Client: Which surface of the target does the binder cover?

Consultant: The target is a DUF6985 domain-containing protein from Pseudomonas, and the binder, a nanobody, covers a helical stretch and a neighbouring strand. Every structure and binding outcome here is a computed prediction, not a measurement.

Client: The target sequence is: MNIISDPDFGELCLSSDEIWKGQCEVLFFAEAFNVELVVQTLDDDPISPVQRAAFREFESNKELICQRVEQALFAFYTENIERYRECFSPEEVNVKAPKIETISGLQNLLVLNCVKMMFNFDGDERDIGFVFEASFDPELGIGVLVTNSFVSTVDVQDFLLG

The starting nanobody is: EVQLQASGGGLVQAGGSLRLSCAASGSLFNYIVMAWYRQSPGKERELVAKSGFVGTKYADSVKGRFTISNDAAKNTVDLQMNSLKPEDTAVYYCNAQTAESYVSGDDGDGVWGQGTQVTVSS

Consultant: Numbering is sequential along each chain. Each candidate is compared with the template, the best design so far. Mutations are in the binder, and the residues they contact belong to the target.

Client: What comes of F to Y at position 53 in CDR2, with Y to M at position 102 in CDR3?

Consultant: Predicted affinity is far lower, with no reliable pose. In the template, F53 lies against A72, A75, F76 and V154, while Y102 hydrogen-bonds to E79. Methionine lacks that hydroxyl, but either mutation could be responsible.

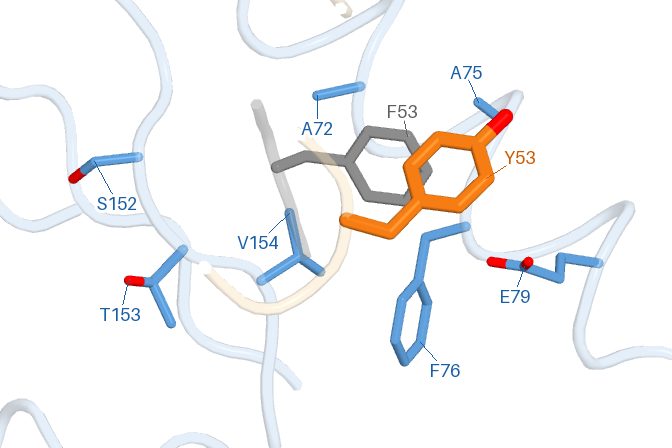
F to Y at position 53, overlaid on the template's pose near A75, F76 and V154, with the old side chain gray, the new one orange and target residues blue. Each close-up shows one of several predicted models, with close polar atoms joined by dashes; the text follows the consensus of the predictions, so the two can differ.

Client: And G to F at position 52 with V to I at position 103?

Consultant: That candidate scores far below the template and cannot be placed confidently. G52 skims V151 and S152, and V103 rests on A75 and T78. Both replacements are larger, so either may crowd the interface.

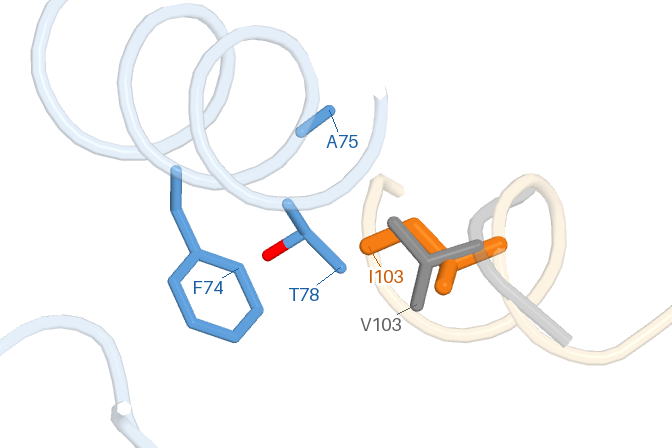
V to I at position 103, overlaid on the template's pose beside F74, A75 and T78.

Client: What about N to I at position 30, in CDR1?

Consultant: It is a better predicted binder and becomes the template. N30 only grazes Q71, whereas I30 lies against Q67, R68 and Q71, whose carbon stems probably suit a nonpolar partner. The binder's I32 also reaches A72 and its A99 backbone bonds to Q71, although F29 leaves L64.

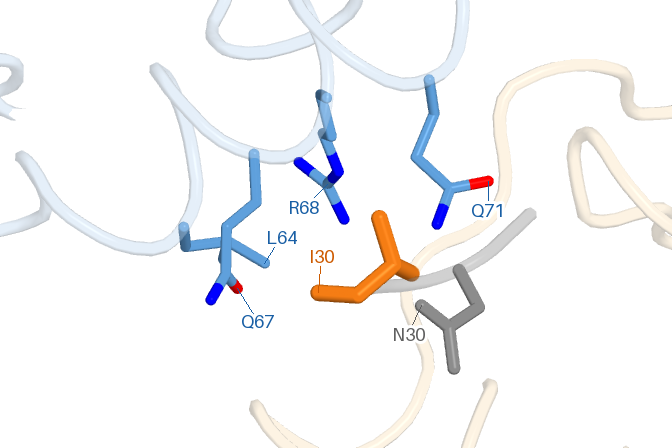
N to I at position 30, with L64, Q67, R68 and Q71.

Client: How does T to L at position 98, in CDR3, fare?

Consultant: It is predicted to bind much worse, and its placement is uncertain. T98 has only marginal contact with Q71. A larger, nonpolar side chain may disturb the loop.

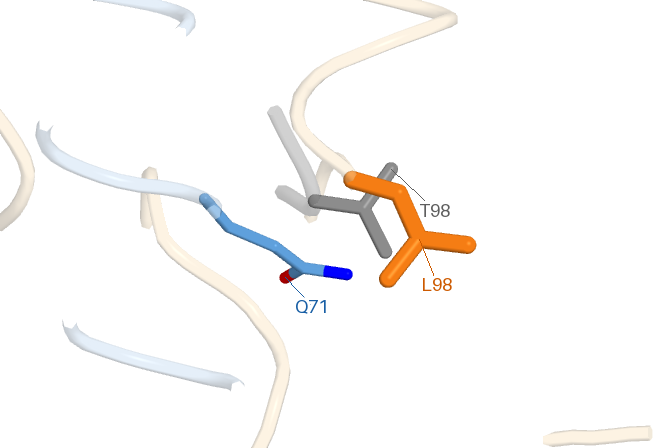
T to L at position 98, near Q71.

Client: Suppose we combine I to G at position 30 and Y to L at position 31.

Consultant: Predicted affinity is much lower, and no dependable pose emerges. Glycine removes the side chain covering Q67, R68 and Q71, and leucine replaces the ring resting on F150. Either loss could matter.

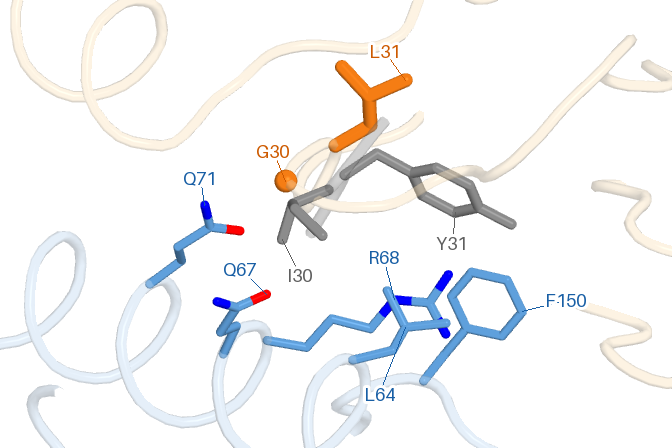
I to G at position 30 and Y to L at position 31, with Q67, R68, Q71 and F150.

Client: What does Y to I at position 102 do?

Consultant: Alone, it makes a far poorer predicted binder, without a trustworthy pose. Y102 contacts A75 and hydrogen-bonds to E79. Isoleucine has neither its reach nor its hydroxyl, which may explain the drop.

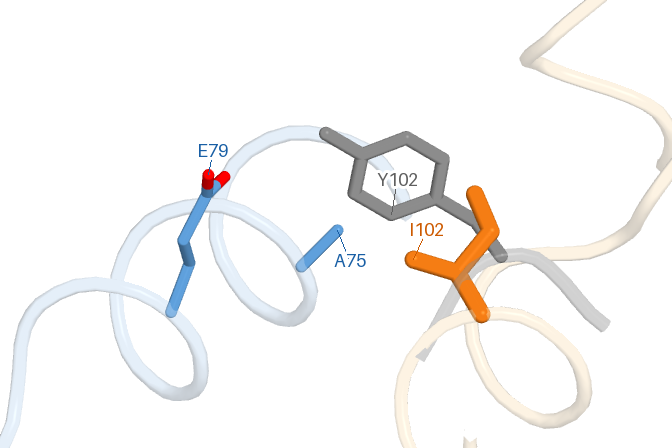
Y to I at position 102, with A75 and E79.

Client: And K to E at position 57, in CDR2, with T to D at position 98?

Consultant: The pair scores above the template and replaces it. Position 57 has no lasting target contact either way, and D98 just brushes Q71, as T98 does. Both add negative charge, but the contacts neither explain the gain nor single out one mutation.

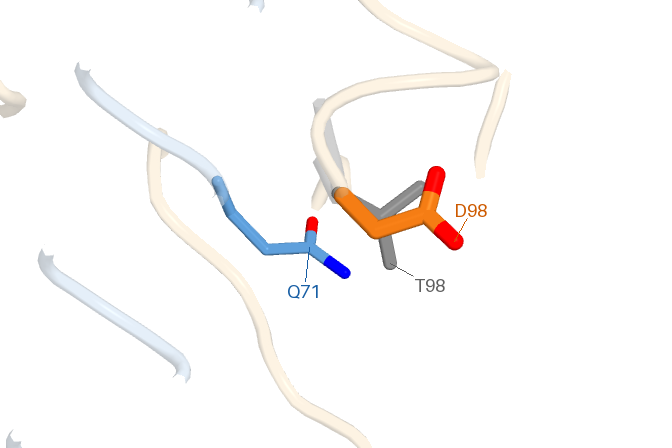
T to D at position 98, near Q71.

Client: What if F to Y at position 53 comes with Y to T at position 102?

Consultant: This candidate is predicted to bind worse. Y53 keeps the phenylalanine's contacts and adds a hydrogen bond to E79, and the binder's I32 gains R68. T102, however, loses both A75 and E79. Given the isoleucine result, position 102 is the likelier cause.

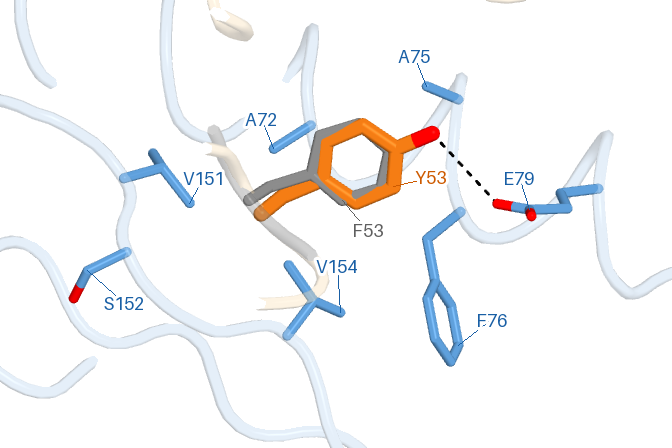
F to Y at position 53, with A72, A75, F76, E79 and V154.

Client: How about V to P at position 33, in CDR1?

Consultant: It scores far below the template, with no settled pose. V33 hardly meets F150, so the cause may be proline restricting the backbone and removing its hydrogen-bond donor.

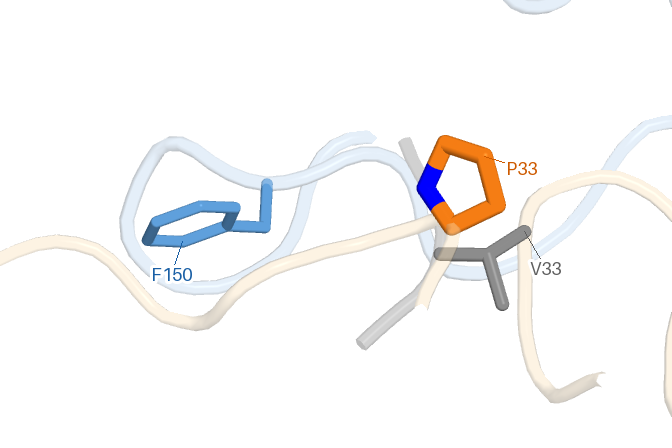
V to P at position 33, near F150.

Client: What follows from L to F at position 28 and F to Y at position 29, both in CDR1?

Consultant: Predicted affinity is higher, and both mutations enter the template. F28 reaches L64, which L28 does not, while position 29 stays clear of the target. The binder's Y31 now lies against R68 and hydrogen-bonds to it, including through its backbone. The loop may sit differently, though neither mutation can take sole credit.

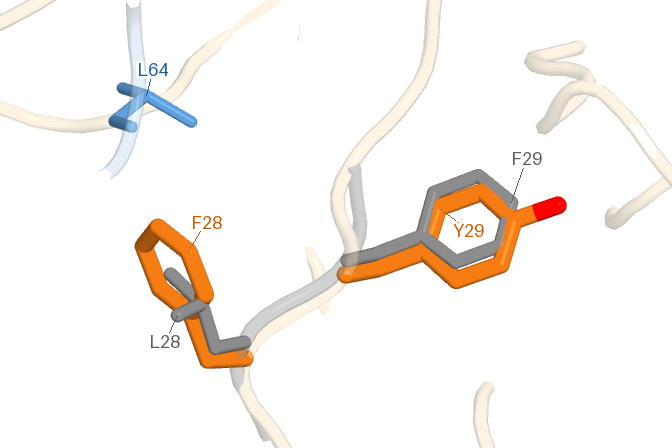
L to F at position 28 and F to Y at position 29, with L64.

Client: And Y to H at position 31 with G to N at position 55?

Consultant: That is a much poorer predicted binder, and its pose is unresolved. Histidine may be too short to span R68 and F150 as Y31 does. Alternatively, asparagine may not fit where G55, in CDR2, grazes S152.

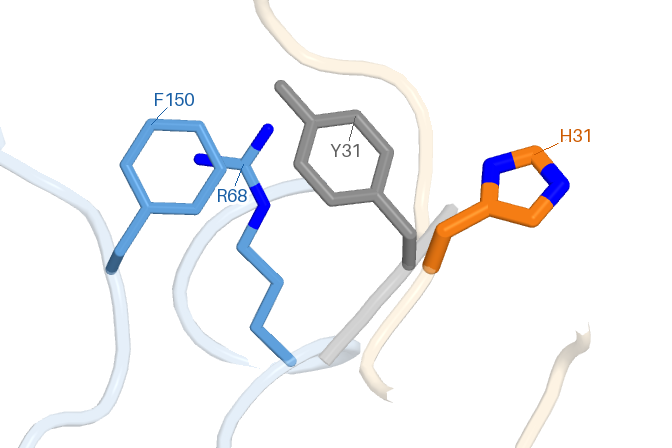
Y to H at position 31, with R68 and F150.

Client: What about Y to W at position 31 with F to G at position 53?

Consultant: The candidate is predicted to bind far worse and has no credible pose. Tryptophan alters the ring facing R68 and F150, while glycine leaves the nonpolar patch of A72, A75, F76 and V154 uncovered. Their effects cannot be separated.

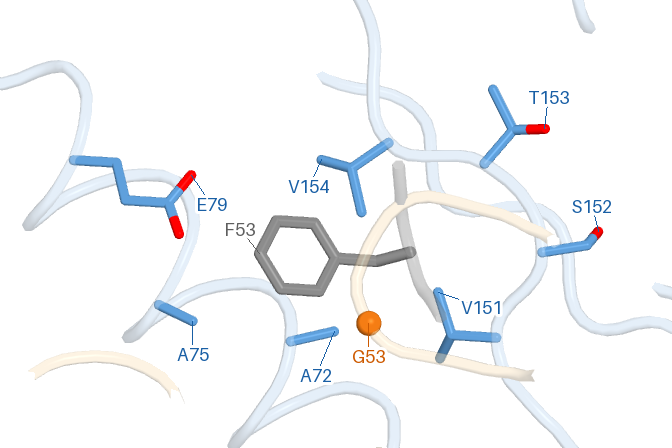
F to G at position 53, with A72, A75 and V154.

Client: What happens with F to L at position 28?

Consultant: It scores about level with the template, which stays. The L64 contact disappears, and the binder's I30 gains a backbone hydrogen bond to Q71. F28 therefore seems dispensable, and the earlier gain may owe more to Y29, despite its lack of steady target contact.

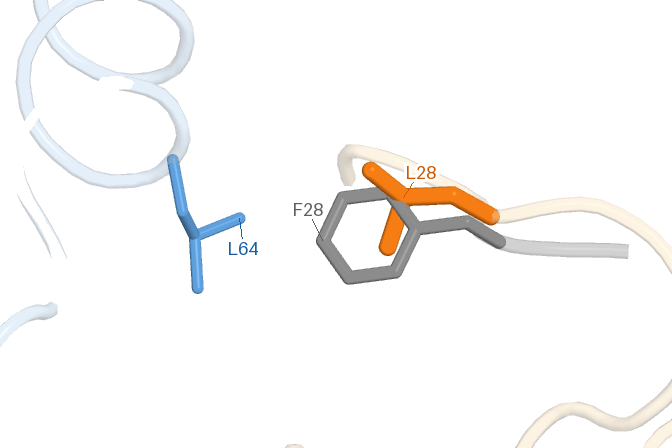
F to L at position 28, near L64.

Client: And F to W at position 28 with A to H at position 99, in CDR3?

Consultant: Predicted affinity is far lower, with no convincing placement. F28 rests on L64, and A99 sits against Q71 with a backbone hydrogen bond. Histidine may be too large for that close approach, though tryptophan could also interfere.

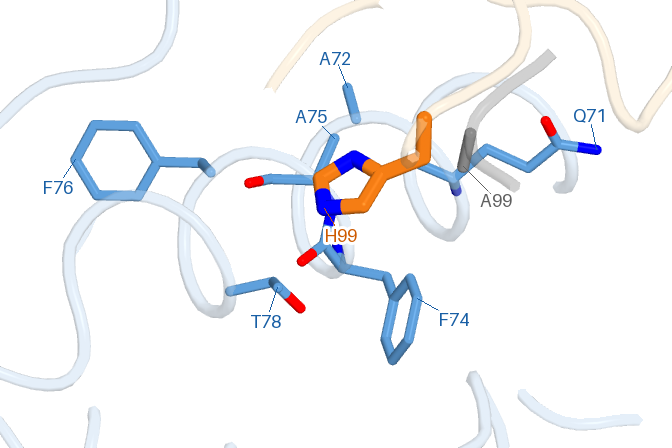
A to H at position 99, overlaid on the template's pose near Q71, F74 and A75.

Client: How does S to N at position 51, in CDR2, fare?

Consultant: It scores well below the template, a large drop. S51 just skims F150, and N51 makes no stable target contact. The binder's Y31 and I32 stop packing against R68, and F53 loses its backbone bond to V154, suggesting that this position helps seat the loops.

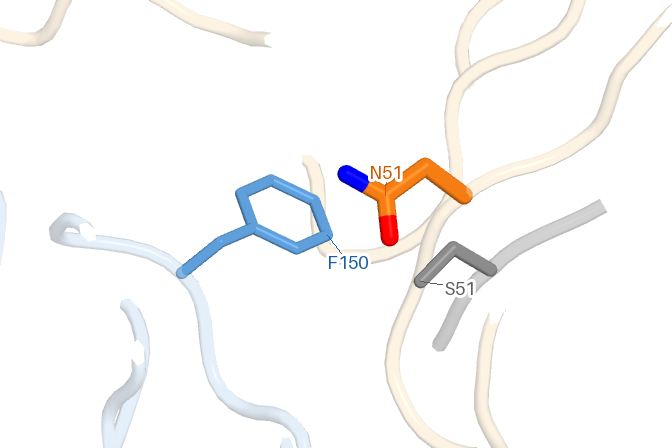
S to N at position 51, near F150.

Client: What of I to K at position 32 with S to P at position 51?

Consultant: It is a far poorer predicted binder, lacking a reliable pose. I32 nestles against R68, Q71 and A72, so lysine would put positive charge beside an arginine. Proline could also distort the backbone where S51 approaches F150.

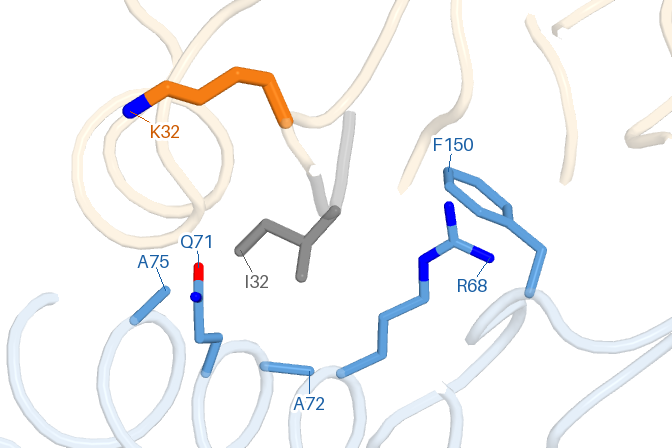
I to K at position 32, overlaid on the template's pose near R68, Q71 and A72.

Client: Which design is best overall?

Consultant: The template carrying F28, Y29, I30, E57 and D98. It is predicted to bind far better than the start, with a confidently modelled interface.

Its sequence is: EVQLQASGGGLVQAGGSLRLSCAASGSFYIYIVMAWYRQSPGKERELVAKSGFVGTEYADSVKGRFTISNDAAKNTVDLQMNSLKPEDTAVYYCNAQDAESYVSGDDGDGVWGQGTQVTVSS

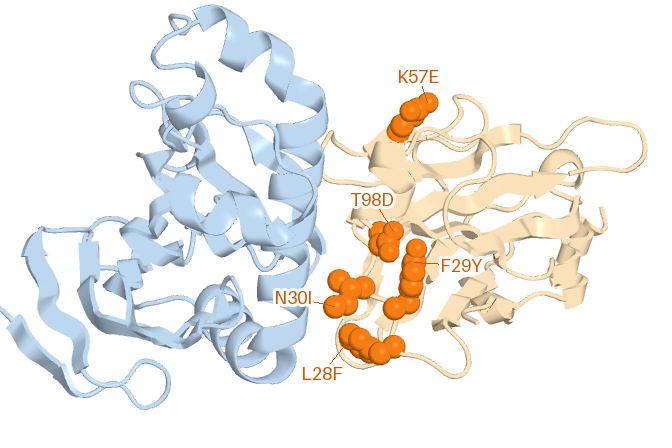
The final complex, with the target pale blue, the binder pale orange and side chains differing from the start as orange spheres.

Client: So what does this target want from a binder?

Consultant: The predictions favor nonpolar side chains along its helical face: the binder's I30 against L64, Q67 and R68, I32 against R68, Q71 and A72, and V103 against A75 and T78. They favor an aromatic ring at binder position 53, covering A72, A75, F76 and V154, with a backbone bond to V154. Tyrosines suit binder positions 31 and 102, the first bridging R68 and F150, the second bonding to E79. The binder's M34 and framework N70 also cover F150, and its N70 and N75 hydrogen-bond to R68.

Keep binder position 51 small, and probably 52, 55 and 99 too. Avoid proline at 33, leucine at 98 and losing the tyrosine at 102. Advice on positions mutated only in pairs remains tentative.